Client: The target is an SRF-like protein from Agaricomycotina, possibly just one domain of it. Its site consists of a strand, the helices around it and nearby loops.

Target sequence: MGRRKIEIQPIQHDRNRSVTFLKRKNGLFKKAYELGVLCSADVAVIVFGHNHKLYEYCSTDINALLTRQREVCRACPVHCRLSLTQLIVQWRS

Starting minibinder: GPPKPNPLRARLIDIFRDELEEFAREIGRRPRIEVLSENAAILTLPLSDDEEAKIVILVFPPQ

Modelled complex:
């Protein structure tokens, strides 16, 4: 194996953290799938990661679940202070 | 408002407990959990002192 350059960079810690994060994210998505099957539930897991990355899993049509959540937030805005639309916009900006 | 046990909310957290504990152990940081309703929770996972990830979980029973 070739030897890497000897430059001290914090990027190595970010890289290891990113690999661990993706592994755990995939574990969450697998658990969400299992929950949907076990309980006959519609499940979505939306992950807002570093570098403005967005990862999503949904056991059904995610737009349908997002619509149901938006209607809950409109019907009771005191209990739902953060909409998924606003969070997505803030995260990508 | 007064605290009330909610079996759906407790169930939601318990279902993801193993994965959340593995996240905490591997990162060395604990997630913060905010339950928004019977159907929604937000988990905030600190990645470093300056960065965090957010995880939104929606669970709706079948119609």
């Amino acid at each position: 194996m070739g030897r890497r350059k000897i430059e001290i960079q914090p990027i190595q810690h970010d890289r290891n953290r990113s690999v661990t994060f993706l592994k755990r994210k995939n574990g969450l998505f697998k658990k969400a799938y299992e929950l949907g099957v076990l309980c006959s539930a519609d499940v979505a897991v939306i992950v807002f990661g570093h570098n403005h990355k967005l990862y999503e899993y949904c056991s059904t049509d995610i737009n349908a679940l997002l619509t149901r959540q938006r209607e809950v937030c409109r019907a009771c805005p005191v209990h739902c202070r953060l909409s998924l639309t606003q969070l997505i916009v803030q995260w990508r900006s | 408002g007064p605290p009330k046990p909610n079996p759906l909310r407790a169930r939601l957290i318990d279902i993801f407990r193993d994965e959340l504990e593995e996240f905490a152990r591997e990162i060395g940081r604990r997630p913060r959990i905010e339950v928004l309703s019977e159907n929604a929770a937000i988990l905030t996972l600190p990645l470093s002192d300056d960065e965090e990830a957010k995880i939104v979980i929606l669970v709706f029973p079948p119609q």

How is each mutant judged?

Consultant: Against the template, the best design so far, from which it is made. All structures and outcomes here are computed predictions, with no measured affinities behind them.

Client: Do E to L at position 19 and V to Y at position 59 compromise recognition of the target?

Consultant: Yes, predicted recognition suffers. Binder L19 still touches target L28 but gives up the salt bridge to target R24, a plausible cost. Binder Y59 keeps target L35 and trades V43 for A41.

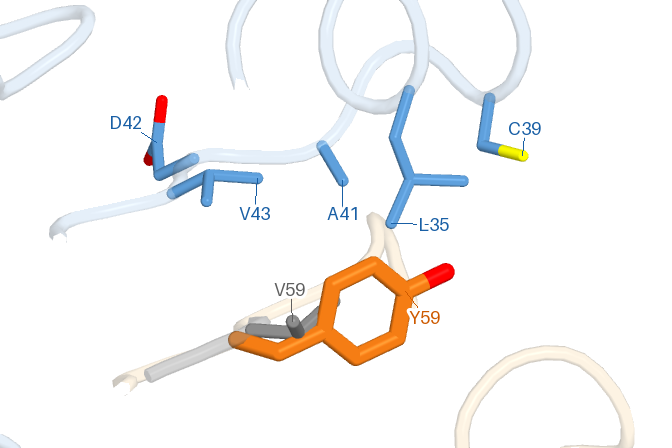
V to Y at position 59, with the old side chain gray, the new one orange, and target L35, A41 and V43 blue. Only one of the repeated predictions is pictured each time, with dashes for its possible hydrogen bonds; only those that persist from model to model count as bonds in the text.

Client: Which direction does binding move with P to K at position 3 and L to N at position 58?

Consultant: Sharply downward, as modelled. Neither residue at binder position 3 makes a lasting contact. Binder L58 rests against target A44 and Q69 and forms a backbone hydrogen bond with A44. Polar asparagine loses that bond and only grazes the target, making it the likelier cause.

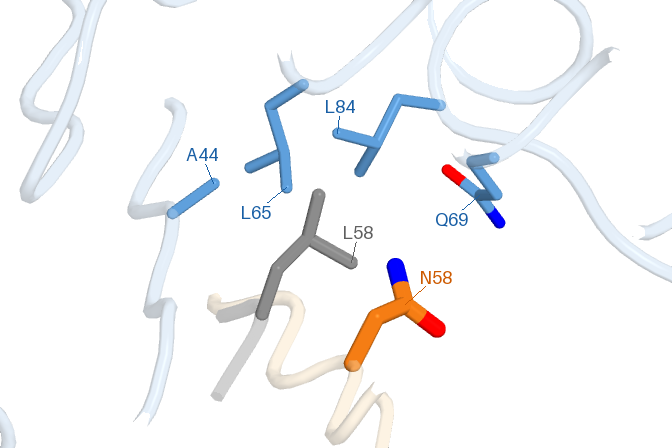
L to N at position 58, with target A44, L65, Q69 and L84.

Client: True or false: compared with the template, K to F at position 54 and L to V at position 58 change binding very little.

Consultant: False; predicted binding deteriorates. Both backbone bonds survive, but binder F54 exchanges target L87 for W91, and binder V58 shifts from target A44 and Q69 to L65 and L84. Valine may be too short, though either mutation could be responsible.

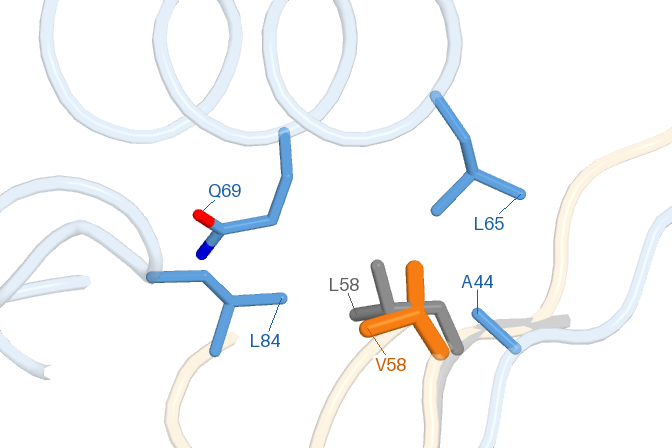
L to V at position 58, with target A44, L65, Q69 and L84.

Client: Where does affinity go with L to M at position 36 and L to K at position 45?

Consultant: Far downward in the prediction. Binder L36 only brushes target H79, and binder L45 has no stable contact. The mutant cannot be placed reliably, so contacts offer no explanation; a charge at position 45 might disturb the binder's own fold.

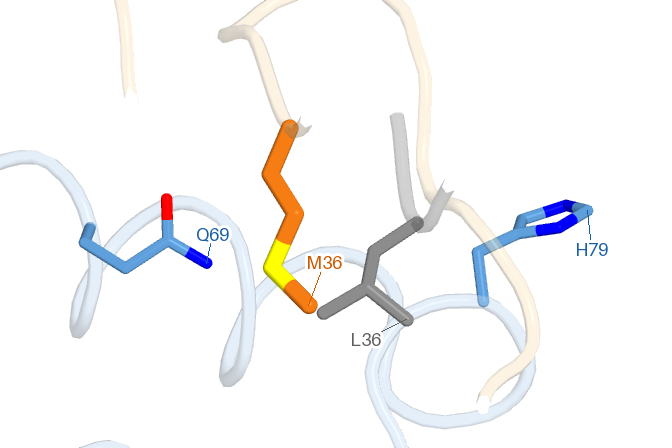
L to M at position 36, overlaid on the template's pose, with target Q69 and H79.

Client: Do E to R at position 22 and V to W at position 56 compromise recognition?

Consultant: No, predicted recognition improves, and this mutant becomes the template. Binder V56 touches target F48 and L84. Tryptophan keeps the backbone bond to target I46 and spreads across I46, L66, L84 and L87. Filling that hydrophobic patch probably outweighs placing binder R22 near the like charge of target R24.

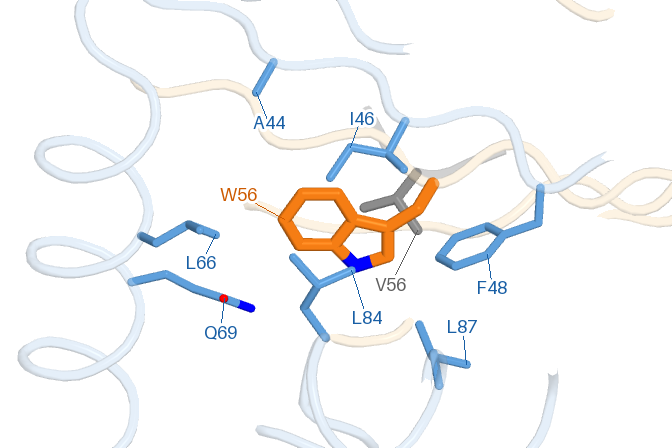
V to W at position 56, with target I46, F48, L66, L84 and L87.

Client: Which way does binding move with F to L at position 16 and W to V at position 56?

Consultant: Downward, by prediction. Binder L16 keeps target L28 but loses V45, while binder V56 retreats to target F48 and L84. Both smaller side chains may leave hydrophobic surface uncovered.

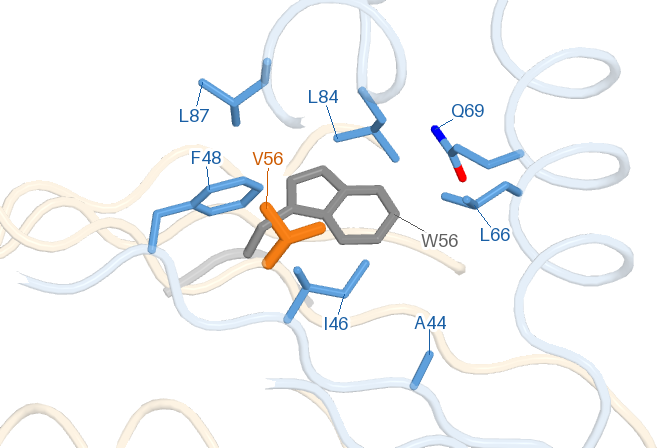
W to V at position 56, with target I46, F48, L66, L84 and L87.

Client: True or false: E to D at position 51 and W to V at position 56 change binding very little.

Consultant: False; modelled binding weakens. Binder D51 gains a hydrogen bond to target H50, which glutamate hardly reaches, but valine again gives up target L66 and L87. Two poorer mutants sharing this reversal suggest that tryptophan matters, though neither isolates it.

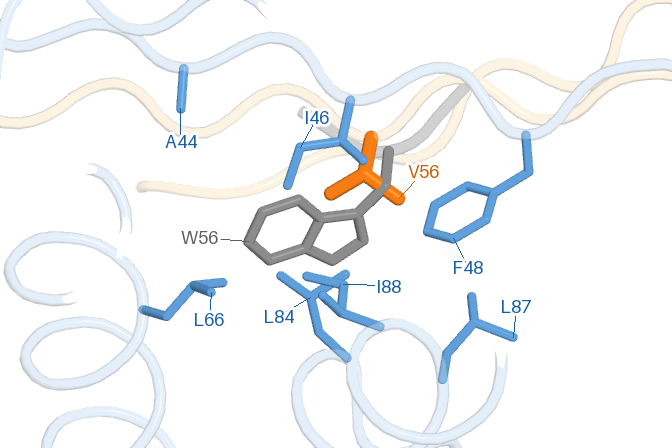
W to V at position 56, with target I46, L66, L84, L87 and I88.

Client: Which direction does affinity move with F to H at position 23 and I to V at position 42?

Consultant: Nowhere much; predicted affinity stays put, as does the template. Binder H23 retains target T20 and R24 but loses F21, and binder V42 lets go of target L87. Those two contacts appear dispensable here.

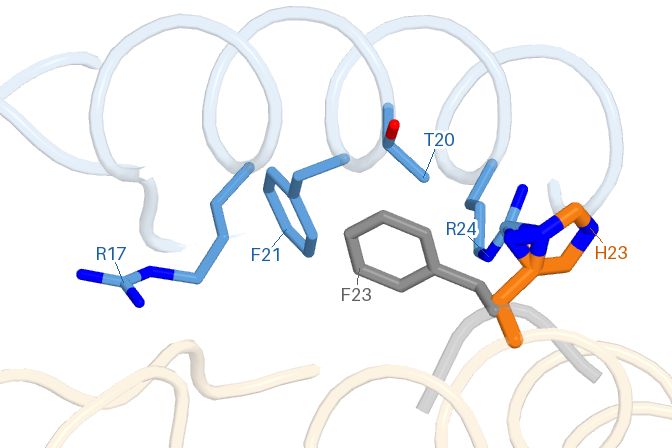
F to H at position 23, with target R17, T20, F21 and R24.

Client: Do A to F at position 53 and I to V at position 55 compromise recognition?

Consultant: Yes, according to the prediction. Binder F53 keeps target F21 and adds V47, while binder V55 retains target L28 and V47. These contacts don't explain the decline, though the bulky ring might crowd the interface.

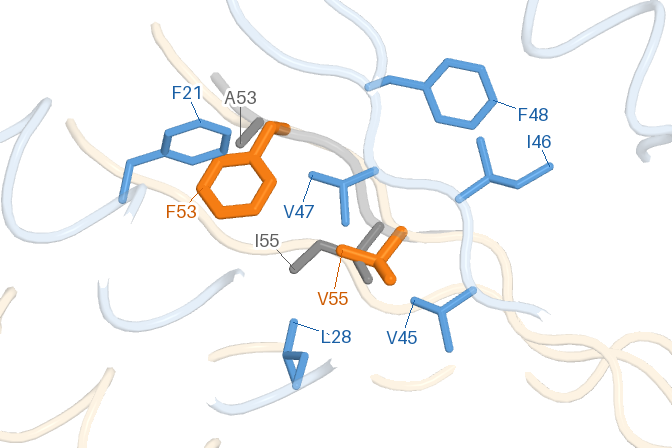
A to F at position 53 and I to V at position 55, with target F21, L28 and V47.

Client: Where does binding go with V to A at position 35 and L to I at position 58?

Consultant: Predicted binding stays about flat, so the template stands. Binder position 35 loses only a glancing contact with target R81. Binder I58 preserves leucine's backbone bond to target A44 and its contacts with L65 and Q69, suggesting that an equally large hydrophobic residue suffices.

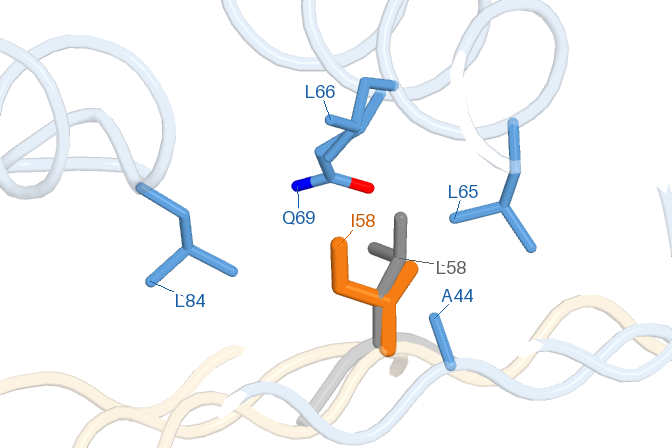
L to I at position 58, with target A44, L65 and Q69.

Client: True or false: S to Q at position 48 and P to Y at position 62 change binding very little.

Consultant: False; computed binding deteriorates greatly. Binder position 48 skims target R17 either way. Binder P62 rests on target S40, while tyrosine adds a backbone bond there and reaches A41 and D42. Those gains leave the drop unexplained; losing proline's rigidity is one possibility.

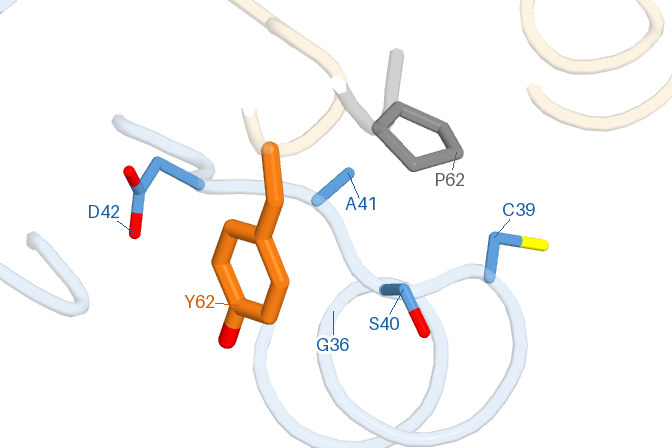
P to Y at position 62, with target S40, A41 and D42.

Client: Which way does affinity move with E to V at position 38 and F to D at position 60?

Consultant: Downward in the model, and the binder sits differently. Binder F60 lies against target L65, R68 and Q69. Aspartate forms a salt bridge with target R68 but loses that packing and the backbone bond to target D42, whose charge may repel it. Binder position 38 loses only a faint contact with target H79.

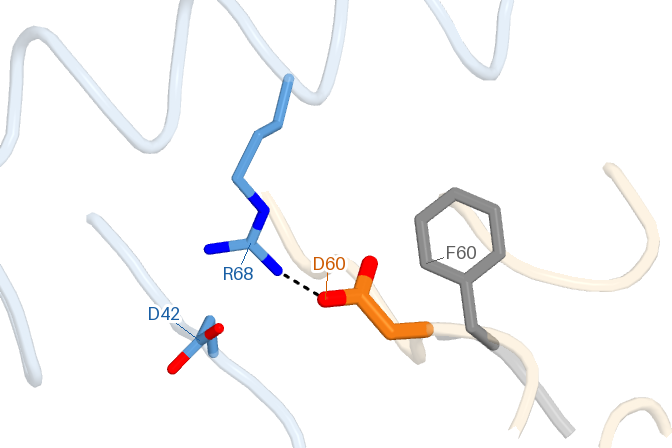
F to D at position 60, with the old binder overlaid on the new pose beside target D42 and R68.

Client: Do I to F at position 57 and F to V at position 60 compromise recognition?

Consultant: Yes, predicted recognition suffers badly. Binder F57 still touches target V45, and binder V60 keeps the same partners as phenylalanine, so those contacts don't explain it. Valine may cover them less fully, or the new ring may displace binder I55, which loses target L28.

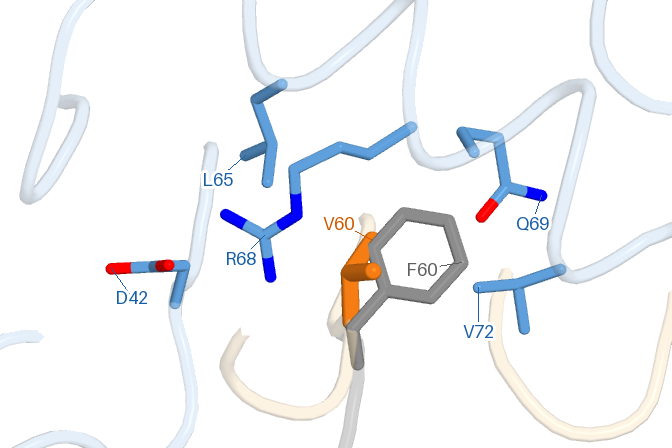
F to V at position 60, with target D42, L65, R68 and Q69.

Client: Which direction does binding move with I to T at position 15 and P to A at position 61?

Consultant: Upward, as predicted from the structure, and this mutant becomes the template. Binder position 15 touches target K31 either way. Binder P61 only grazes target S40, A41 and R68, whereas alanine's backbone hydrogen-bonds to R68. A freer backbone may permit that bond, but neither mutation is tested alone.

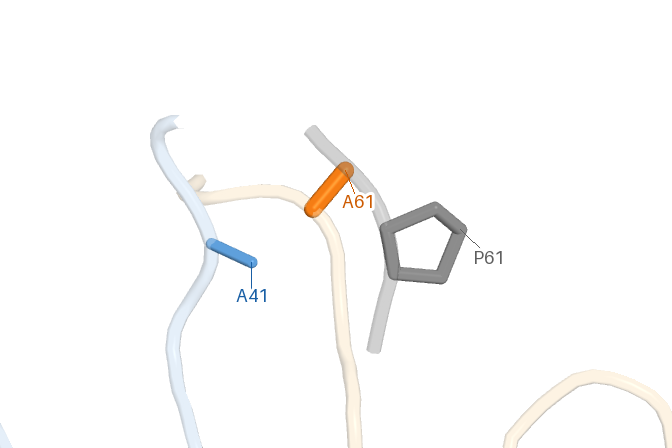
P to A at position 61, with target A41.

Client: True or false: T to I at position 15 and L to I at position 43 change binding very little.

Consultant: False; expected binding declines. Binder I15 keeps target K31, but binder I43 loses leucine's contact with target L28. Branching nearer the backbone may fit poorly there, although the reversal at position 15 could contribute.

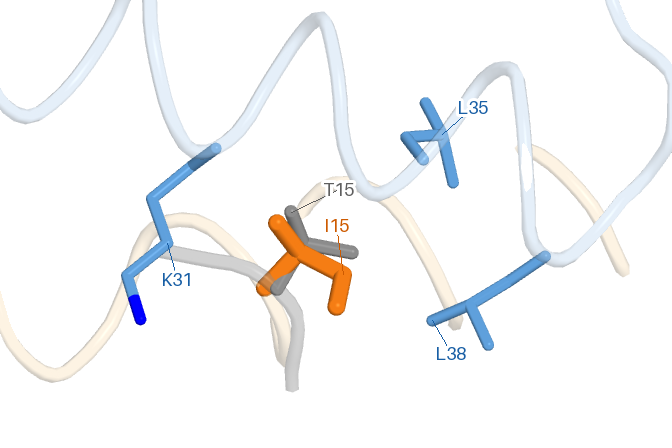
T to I at position 15, with target K31, L35 and L38.

Client: Where does affinity go with L to V at position 43 and L to I at position 45?

Consultant: Predicted affinity moves downward. Binder L43 and L45 reach target L28 and F21 respectively, and neither replacement holds a contact. Leucine's shape seems better suited to reaching this hydrophobic helix face.

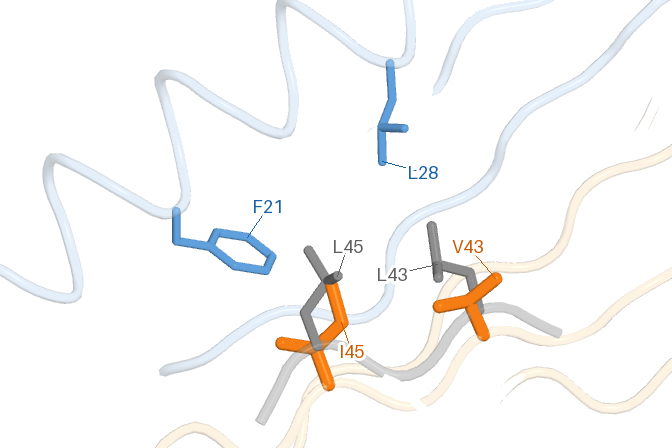
L to V at position 43 and L to I at position 45, with target F21 and L28.

Client: Which design is best overall?

Consultant: The one carrying E to R at position 22, V to W at position 56, I to T at position 15 and P to A at position 61. Its predicted binding is far better than the starting design's, and its interface is modelled with confidence.

Final sequence: GPPKPNPLRARLIDTFRDELERFAREIGRRPRIEVLSENAAILTLPLSDDEEAKIWILVFAPQ

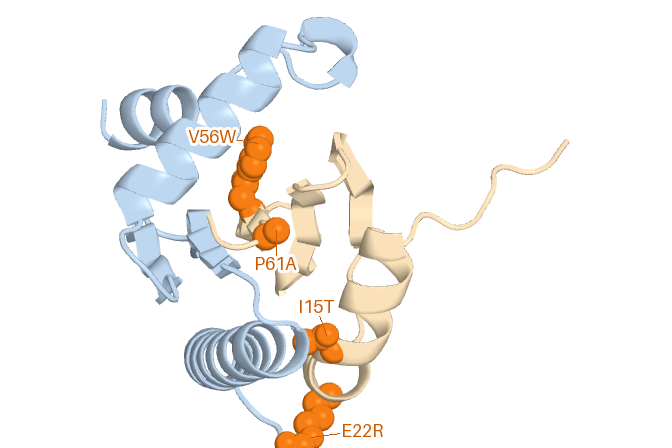
The final complex, with the target pale blue, the binder pale orange and side chains that differ from the start as orange spheres.

Client: What does this target want from a binder?

Consultant: The predictions favor a strand whose positions 54, 56, 58 and 60 pair, backbone to backbone, with target F48, I46, A44 and D42. Along it they favor substantial hydrophobic side chains: tryptophan at 56, leucine or isoleucine at 58, and phenylalanine at 60, followed by alanine and proline.

Against the target's helix, they favor binder F16, L43 and L45 covering target L28 and F21, with binder E19 and E26 forming salt bridges to target R24. Threonine suits binder position 15, and position 23 tolerates histidine.

They disfavor small or polar residues at binder positions 58 and 60, valine at 56, early branching at 43 and lysine at 45. Mutants with new aromatic rings at 53, 54, 57, 59 or 62 also fare worse, so bulk seems useful only where there is room. Because the mutations come in pairs, each single-position preference remains an inference.